Scientist: How does a helical binder grip a site that mixes an exposed aromatic ring, open loop backbone and acidic helical side chains? That is the problem posed by TsaE, a tRNA threonylcarbamoyladenosine biosynthesis protein from Bacillales.

The target sequence is: MVELTFDSKSVEDTNRLAEQVARIVQPGDVLALKGDLGAGKTTFTQAFARALGVQERVNSPTFTLIKEYRGRIPLYHMDLYRLNGEEEAAALGLEEYFDGEGVCIVEWADRLGEALPKDVVHITMEETSPHTRRIRVWGTDGPGCDRVKELLEA

The starting 81-residue minibinder is: QKMSSFELKLRYRELKAMAKAAYLILVELEDEYEEAKAEGDKEEMEELEEIADAVQERVSKIAAQIKEVKEQMKEKAEKAQ

A model of the two together, with the target as the first chain:
Amino acid sequence: MVELTFDSKSVEDTNRLAEQVARIVQPGDVLALKGDLGAGKTTFTQAFARALGVQERVNSPTFTLIKEYRGRIPLYHMDLYRLNGEEEAAALGLEEYFDGEGVCIVEWADRLGEALPKDVVHITMEETSPHTRRIRVWGTDGPGCDRVKELLEA
Amino acid sequence: QKMSSFELKLRYRELKAMAKAAYLILVELEDEYEEAKAEGDKEEMEELEEIADAVQERVSKIAAQIKEVKEQMKEKAEKAQ
Repeated sequence: MVELTFDSKSVEDTNRLAEQVARIVQPGDVLALKGDLGAGKTTFTQAFARALGVQERVNSPTFTLIKEYRGRIPLYHMDLYRLNGEEEAAALGLEEYFDGEGVCIVEWADRLGEALPKDVVHITMEETSPHTRRIRVWGTDGPGCDRVKELLEA
Repeated sequence: QKMSSFELKLRYRELKAMAKAAYLILVELEDEYEEAKAEGDKEEMEELEEIADAVQERVSKIAAQIKEVKEQMKEKAEKAQ
């Protein structure tokens, strides 16, 4: 396991981290976001998408689970809050996105259970005050571990 | 009663196609909902929510059937050993 801990004091700090992550991701990477409501997941996702060059406004979907965007590489934003188990993930072919040519940013990734790849970059966000967050970026295997090492060296 | 390996593979492909079709409907509804929201058309938003609920329920049922077919395919492969 490799881990980076980042103490964000502002939206601008969170944006800075998201921009750094966006510079190092490669096609096939998966970012699994975890955090309570208001922890900064949307802020991070929007900054990440902008740093990839996505021109559209990035919003959580209302009915769908996935929105596709075009940046310097394809971006697949998954919000799995409404996902009803691993069977639904399989029916919708979510695994195809993980093996695809873009980067996946996944909110509520715990809804995937065993369908979540093991080689993902984990991003855990915790609100420490109204304006501050603790953000952990970590990986245990393969590309997930490699990306965190790259972040530590930047 | 018990489906052949061919019938199970065909059924699996059919269910996957149905799931993709249902999901495409949700994509279209998402776009319509964003437009209705931007216009403040609450009546349209409510209608779209009802349709989306029905489609989402259909996706759940298809997923359950896919699970059943995959289990039968696994059982048939085990018996062939």

Colleague: All structures and changes in binding here are computed, with no measurement to confirm them. Every swap is in the binder, and each step is compared with the parent sequence, the best design so far.

Scientist: Take glutamine in place of Glu30, phenylalanine in place of Leu48 and glycine in place of Ala52. Glu30 hydrogen-bonds to the target's backbone from Thr62 to Thr64, while the other two touch its Phe63. Does this favour binding?

Colleague: It is predicted to disfavour binding strongly, with no reliable placement on the target. Glutamine lacks the charge that suits backbone NH groups, but the other swaps could also be responsible.

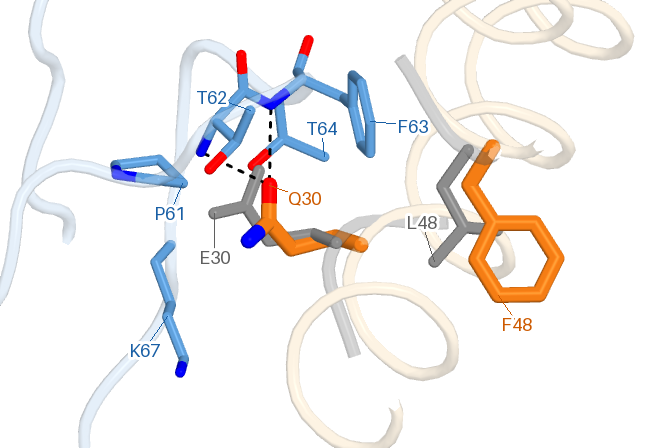
Glutamine in place of Glu30 and phenylalanine in place of Leu48 near target Pro61 to Thr64 and Lys67, with old side chains gray, new ones orange and target residues blue. These views use one predicted model apiece and draw its polar contacts as dashes; a bond that most other predictions lack is treated as absent in the text.

Scientist: Good or bad: leucine in place of Ala19, phenylalanine in place of Tyr23 and aspartate in place of Glu49? Ala19 touches target Ala91, Tyr23 bonds to the backbone of target Leu65 and Ile66, and Glu49 meets target Phe63.

Colleague: Bad, by prediction, and the pose becomes uncertain. Losing the tyrosine hydroxyl probably removes those backbone bonds.

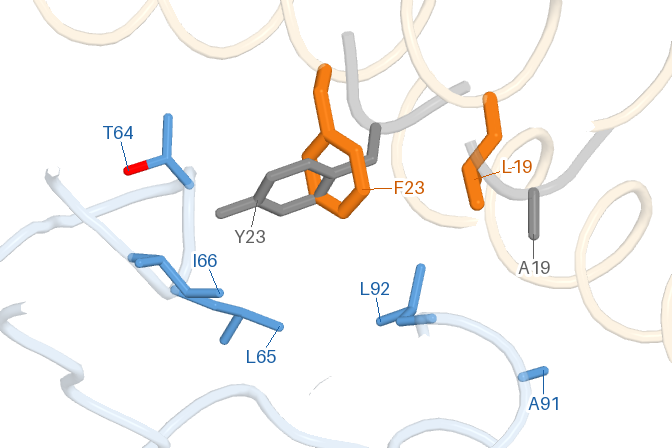
Phenylalanine in place of Tyr23 and leucine in place of Ala19, with target Thr64, Leu65, Ile66, Ala91 and Leu92.

Scientist: Is affinity gained or lost with glycine in place of Ala19, methionine in place of Glu30 and methionine in place of Ala52? They face target Ala91, the Thr62 loop and Phe63, respectively.

Colleague: Much is lost in the model, which finds no convincing pose. Methionine cannot reproduce the carboxylate's bonds, and glycine may loosen the first helix.

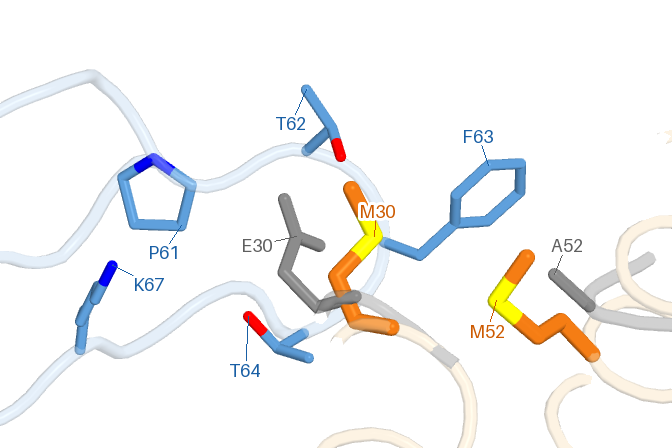
Methionine in place of both Glu30 and Ala52, with target Pro61 to Thr64 and Lys67.

Scientist: What about alanine in place of Leu29, isoleucine in place of Glu30, tyrosine in place of Leu48 and proline in place of Ala52? All four contact target Phe63.

Colleague: Predicted binding is heavily disfavoured, and docking is unresolved. Isoleucine offers no side-chain hydrogen bonds, and proline likely distorts the second helix.

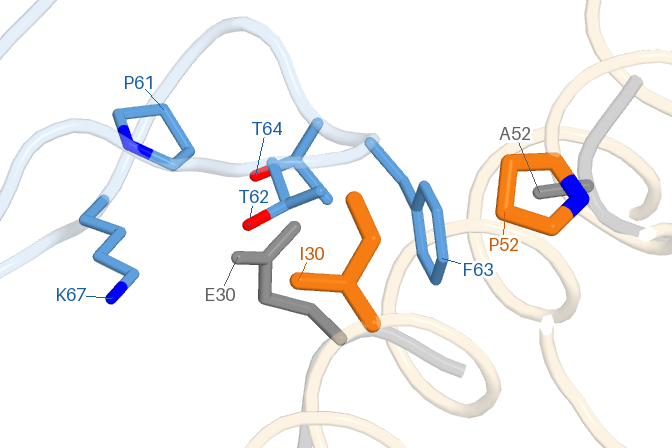
Isoleucine in place of Glu30 and proline in place of Ala52, overlaid on the parent's pose beside target Pro61 to Thr64 and Lys67.

Scientist: Good or bad: asparagine in place of Glu39, lysine in place of Val59 and isoleucine in place of Ala63? Glu39 has no steady contact, Val59 touches target Glu88, and Ala63 touches target Glu87 and Glu88.

Colleague: Very good, as computed, so this becomes the parent sequence. Lys59 forms a salt bridge with target Glu88, Ile63 rests against target Asn84 and Glu88, and Asn39 stays clear. The charge pairing is a plausible cause, though it is not isolated.

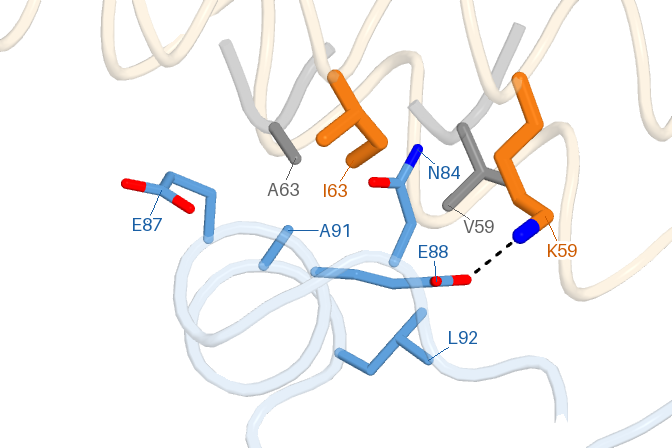
Isoleucine in place of Ala63 and lysine in place of Val59, with target Asn84, Glu87 and Glu88.

Scientist: Does affinity change with phenylalanine in place of Tyr33, glutamate in place of Lys42 and alanine in place of Glu46? Only Tyr33 has steady contacts, with target Thr62 and Phe63.

Colleague: Predicted affinity is about the same, and the parent stays. Phe33 keeps those contacts, suggesting that this hydroxyl is dispensable.

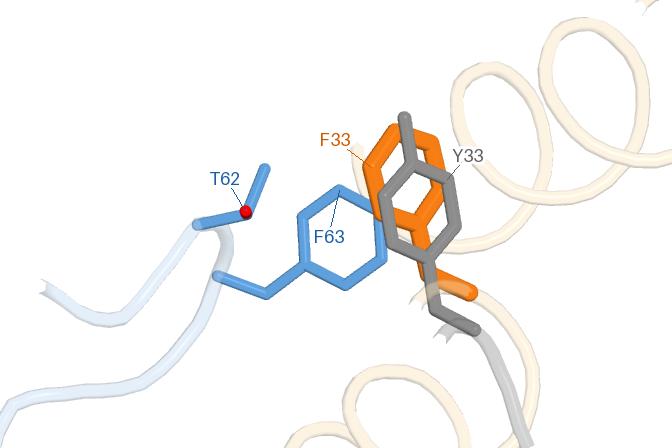
Phenylalanine in place of Tyr33, with target Thr62 and Phe63.

Scientist: Consider glutamate in place of Arg13, aspartate in place of Glu34 and arginine in place of Glu49. Arg13 has no lasting contact, Glu34 pairs with target Lys67, and Glu49 touches target Phe63.

Colleague: This favours predicted binding, and all three carry forward. Asp34 keeps the salt bridge, and binder Glu30 now also pairs with target Lys67 and rests on target Thr64, which may explain the gain. Arg49 lies against target Phe63, despite the like charge of target Arg82 nearby.

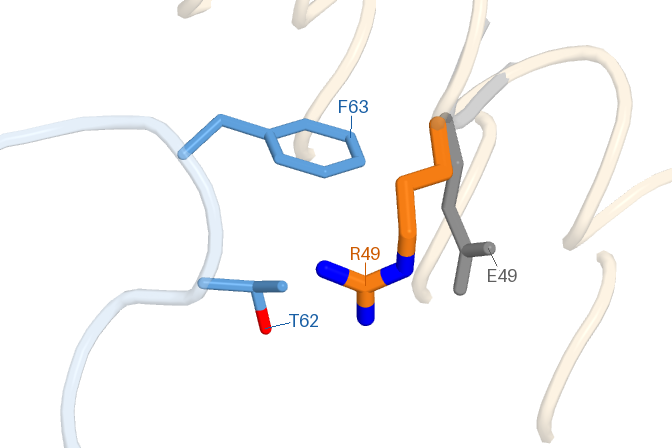
Arginine in place of Glu49, with target Thr62 and Phe63.

Scientist: Good or bad: glutamine in place of Lys20, isoleucine in place of Gln56, valine in place of Glu68 and alanine in place of Lys79? Lys20 touches target Leu92, Gln56 bonds to target Phe63's backbone, and the others lack steady contacts.

Colleague: Neither, in the prediction, so none is kept. Gln20 bonds to target Ala91's backbone, but Ile56 only grazes target Phe63, and binder Lys70 loses its salt bridge to target Glu87. These changes may cancel.

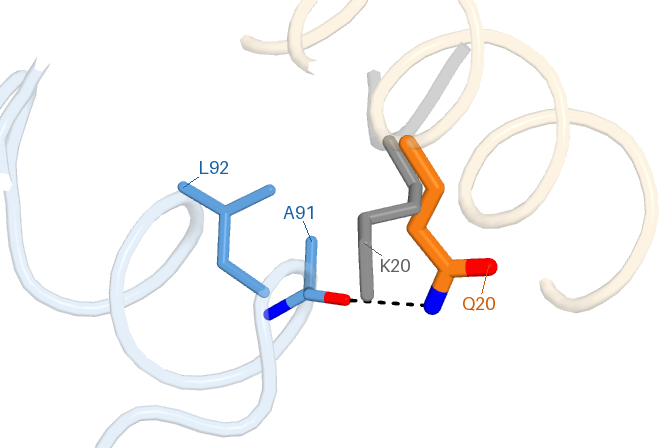
Glutamine in place of Lys20, with target Ala91 and Leu92.

Scientist: Is affinity gained or lost with valine in place of Lys16, arginine in place of Ile63 and threonine in place of binder Lys67? Between them, the old residues contact target Ala91, Asn84, Glu88 and Glu87.

Colleague: Modelled affinity drops sharply. Val16 loses contact, Arg63 moves to target Ala91 and Leu92, and Thr67 merely brushes target Ala90 and Ala91. The binder appears to shift away from the acidic patch.

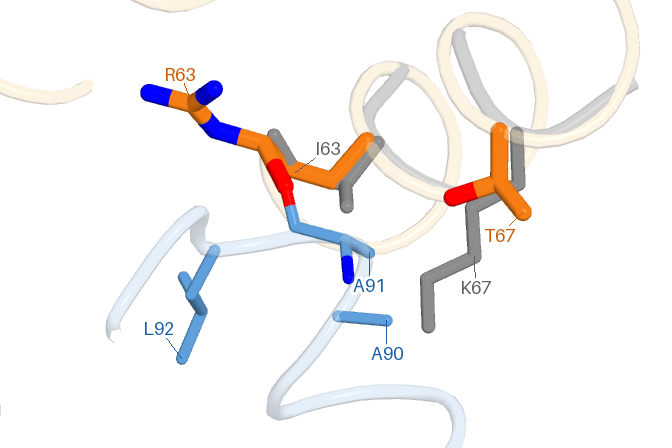
Arginine in place of Ile63 and threonine in place of binder Lys67, with the old binder overlaid on the new pose near target Ala90, Ala91 and Leu92.

Scientist: How does binding respond to phenylalanine in place of Asp34, lysine in place of Arg49 and phenylalanine in place of Ala52? Asp34 pairs with target Lys67, and the others touch target Phe63.

Colleague: It is strongly disfavoured in the model, with no dependable pose. Phe34 cannot form a salt bridge, and Phe52 may occupy room that the target's ring needs.

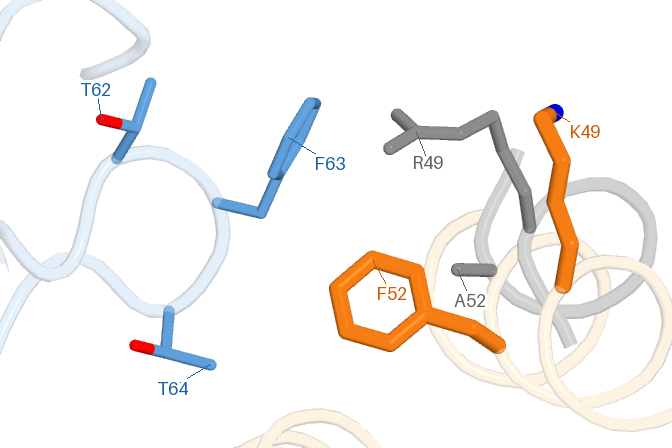
Phenylalanine in place of Ala52 and lysine in place of Arg49, with target Thr62, Phe63 and Thr64.

Scientist: Good or bad: leucine in place of Tyr23, valine in place of Leu48, glutamate in place of Arg49 and valine in place of binder Ile66? Tyr23 bonds to target Leu65 and Ile66, positions 48 and 49 adjoin target Phe63, and binder Ile66 touches target Glu87.

Colleague: Very bad, as predicted. Val48 and Glu49 touch target Phe63 and Val66 meets target Ala91, but Leu23 retains only target Leu92. As with phenylalanine there, the missing hydroxyl is a likely contributor.

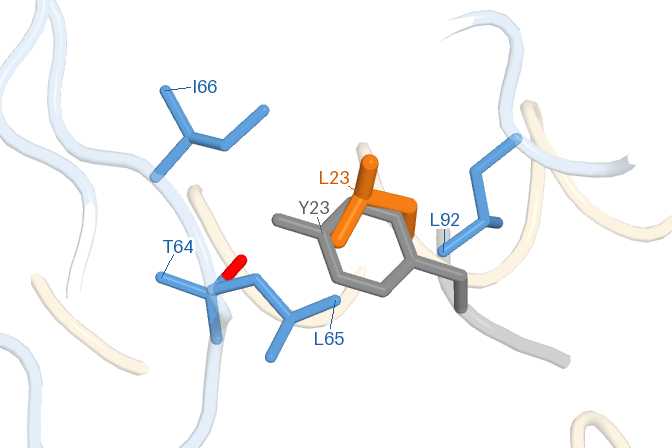
Leucine in place of Tyr23, with target Thr64, Leu65, Ile66 and Leu92.

Scientist: Does affinity rise or fall with tyrosine in place of Glu30, isoleucine in place of binder Ser60 and aspartate in place of Ile63? Glu30 holds the target's Thr62 loop, Ser60 skims target Asn84, and Ile63 touches target Asn84 and Glu88.

Colleague: Computed affinity falls steeply, and no trustworthy complex emerges. The loop loses its carboxylate partner, and Asp63 may repel target Glu88.

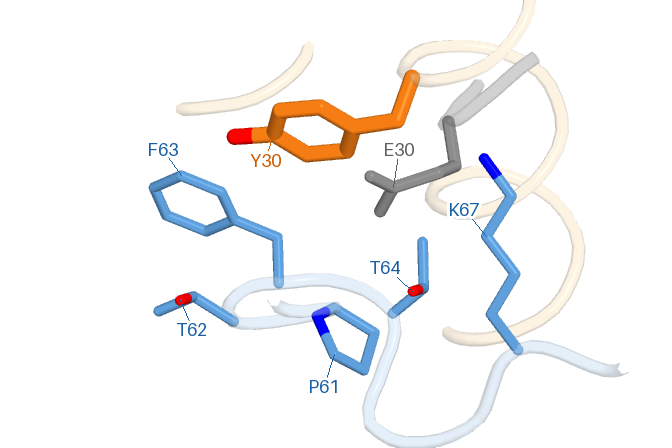
Tyrosine in place of Glu30, with target Pro61 to Thr64 and Lys67.

Scientist: Take serine in place of Gln1, arginine in place of Lys20, isoleucine in place of Gln56 and alanine in place of Ile63. Gln1 lacks steady contacts; the others meet target Leu92, Phe63's backbone, and Asn84 with Glu88, respectively.

Colleague: Binding is predicted to be favoured, making this the parent sequence. Arg20 bonds to target Ala91's backbone while touching target Leu92. Ile56 lies against target Phe63 and Arg82, and binder Lys59 gains a bond to that arginine's backbone. Ala63 keeps the same partners, perhaps allowing a closer fit. Ile56 also appeared in a neutral step, so context may matter.

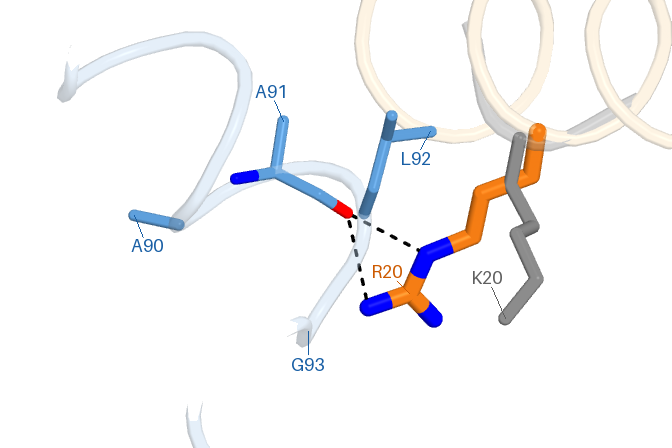
Arginine in place of Lys20, with target Ala90 to Gly93.

Scientist: Good or bad: glutamine in place of Arg20, lysine in place of Glu43 and isoleucine in place of Ala63? Arg20 engages target Ala91 and Leu92, Glu43 has no steady partner, and Ala63 touches target Asn84 and Glu88.

Colleague: Bad, by computation. Gln20 keeps the backbone bond but loses target Leu92. Ile63 keeps its partners, yet binder Ile56 and Lys59 both lose target Arg82. Isoleucine's earlier success may therefore have owed more to the swaps accompanying it.

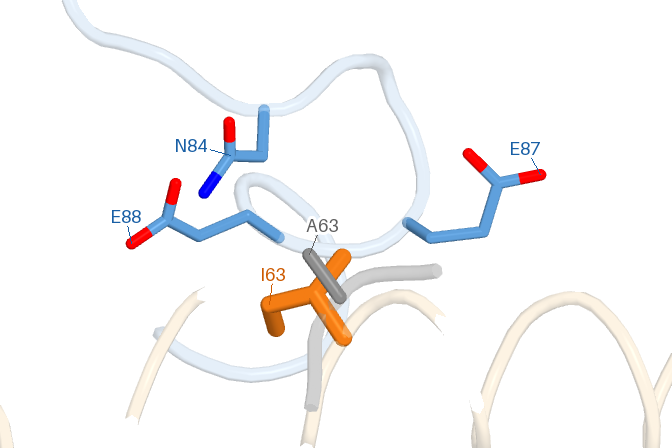
Isoleucine in place of Ala63, with target Asn84, Glu87 and Glu88.

Scientist: Is affinity gained or lost with methionine in place of Ser5, glutamine in place of Glu32 and tyrosine in place of Lys59? Only Lys59 has steady partners, target Arg82 and Glu88.

Colleague: The predicted loss is large. Tyr59 leans on target Glu88 and Leu92 without the salt bridge or backbone bond. Since the other two remain off the interface, this points to the lysine's importance.

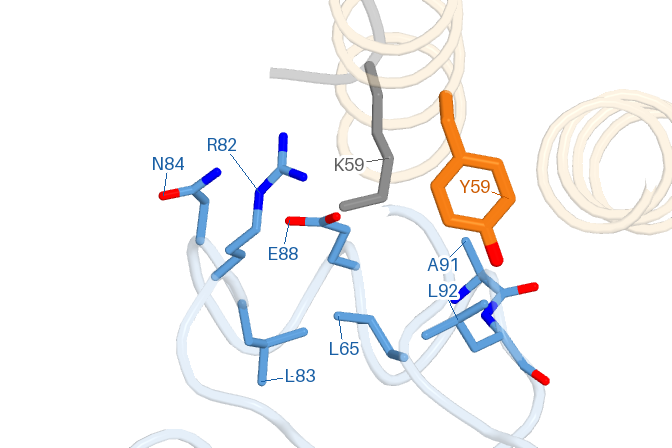
Tyrosine in place of Lys59, with target Arg82, Glu88 and Leu92.

Scientist: What about proline in place of Leu29, tyrosine in place of Leu48 and arginine in place of binder Lys67? Leu29 touches target Phe63, Leu48 grazes it, and the lysine meets target Glu87.

Colleague: Modelled binding is greatly disfavoured. Arg67 still meets target Glu87, while Pro29 and Tyr48 hardly reach target Phe63. Binder Tyr23 and Val27 lose target Leu65 and Thr64, respectively, perhaps because proline bends their helix.

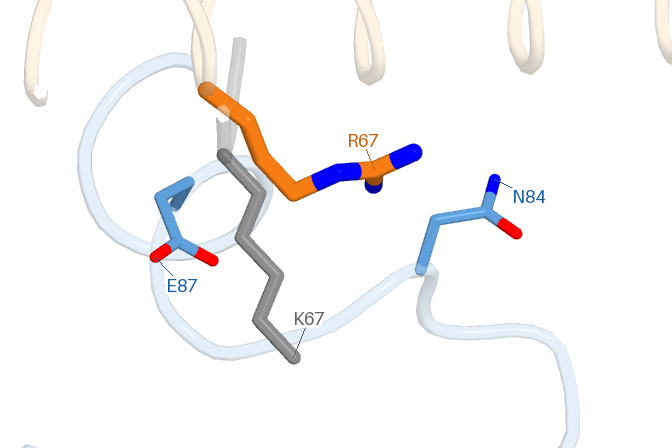
Arginine in place of binder Lys67, with target Asn84 and Glu87.

Scientist: Good or bad: glutamine in place of Arg20, and tyrosine in place of each of Glu30, Arg49 and Lys70? They contact target Ala91 and Leu92, the Thr62 loop, Phe63 and Glu87, respectively.

Colleague: Very bad in the prediction, with the placement left uncertain. Losing Glu30 is a likely cause, though charges vanish across the interface.

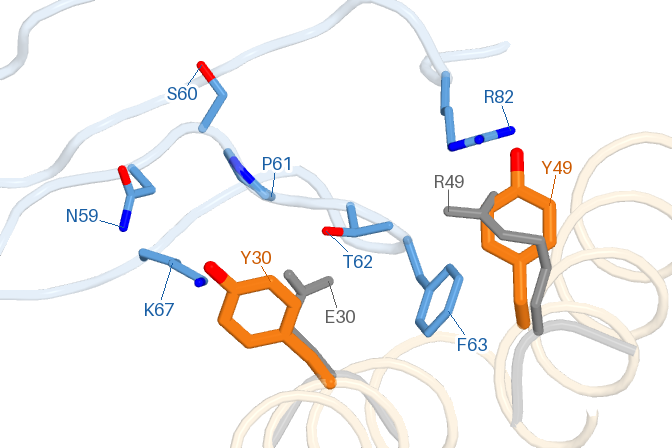
Tyrosine in place of both Glu30 and Arg49, overlaid on the parent's pose near target Pro61 to Phe63, Lys67 and Arg82.

Scientist: Does affinity rise or fall with lysine in place of Leu29, glycine in place of Glu30, methionine in place of Ile56 and lysine in place of Ala63? The first three contact target Phe63, and Ala63 touches target Asn84 and Glu88.

Colleague: Expected affinity falls greatly, and no pose is credible. Glycine has no side chain to hold the loop, and Lys29 probably suits the ring's nonpolar surroundings poorly.

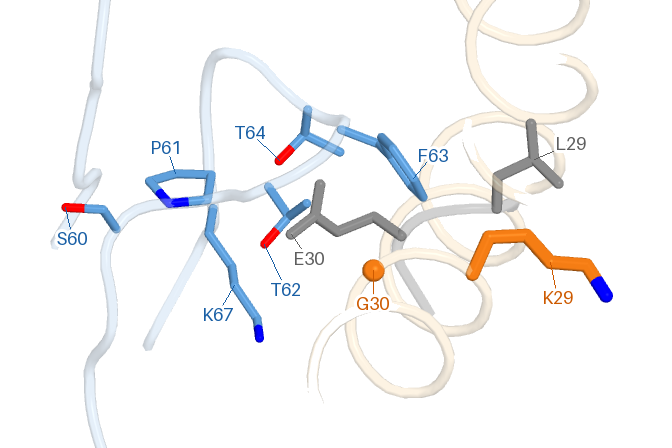
Glycine in place of Glu30 and lysine in place of Leu29, with target Ser60 to Thr64 and Lys67.

Scientist: Consider phenylalanine in place of Tyr12, phenylalanine in place of Leu48 and valine in place of Ala52. Tyr12 skims target Ala91, Leu48 skims target Phe63, and Ala52 sits against that ring.

Colleague: Predicted binding is strongly disfavoured, without a reliable pose. Even valine may crowd the ring, though Phe48 could too.

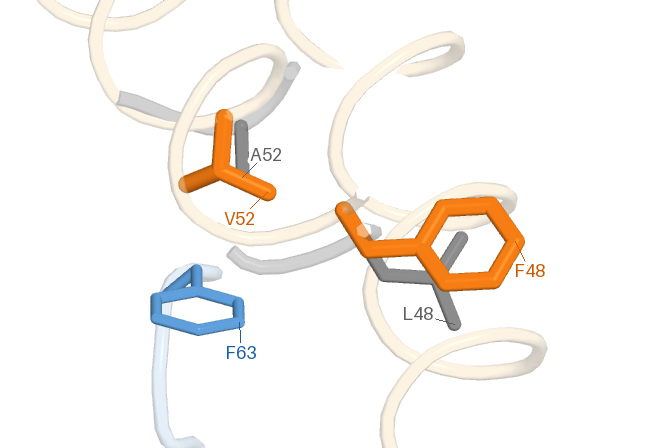
Valine in place of Ala52 and phenylalanine in place of Leu48, with target Phe63.

Scientist: Which design is best overall?

Colleague: The parent carrying Ser1, Glu13, Arg20, Asp34, Asn39, Arg49, Ile56 and Lys59. It is predicted to bind far better than the start, with a confidently modelled interface.

Its sequence is: SKMSSFELKLRYEELKAMARAAYLILVELEDEYDEAKANGDKEEMEELREIADAVIERKSKIAAQIKEVKEQMKEKAEKAQ

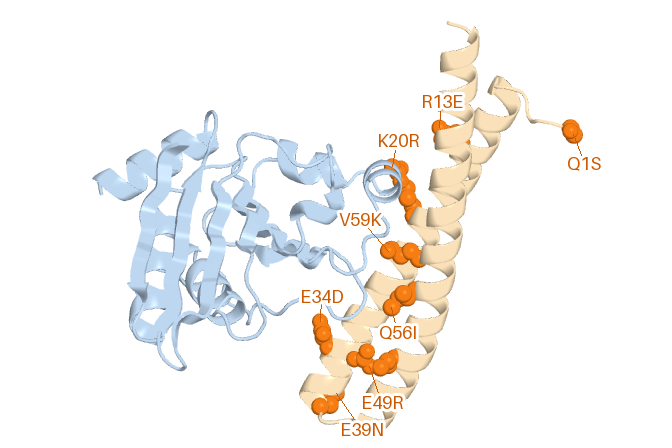
The final complex, with the target pale blue, the binder pale orange and side chains differing from the start as orange spheres.

Scientist: What does this target want from a binder?

Colleague: The predictions favour a carboxylate, Glu30, against the target's Thr62 to Thr64 backbone, joined by Asp34 in pairing with target Lys67. They favour Tyr23's hydroxyl for the backbone of target Leu65 and Ile66. Target Phe63 is cradled by binder Leu29, an aromatic at 33, Arg49, Ile56 and the small, helix-friendly Ala52. Binder Lys59 complements target Glu88, Arg20 reaches target Ala91 and Leu92, and position 63 does best with alanine in the final context.

The predictions argue against replacing Glu30, Tyr23, Ala52 or Lys59, and against helical prolines, aromatics at 48 or a charge at 63. Because swaps always come in groups, each of these preferences remains an inference.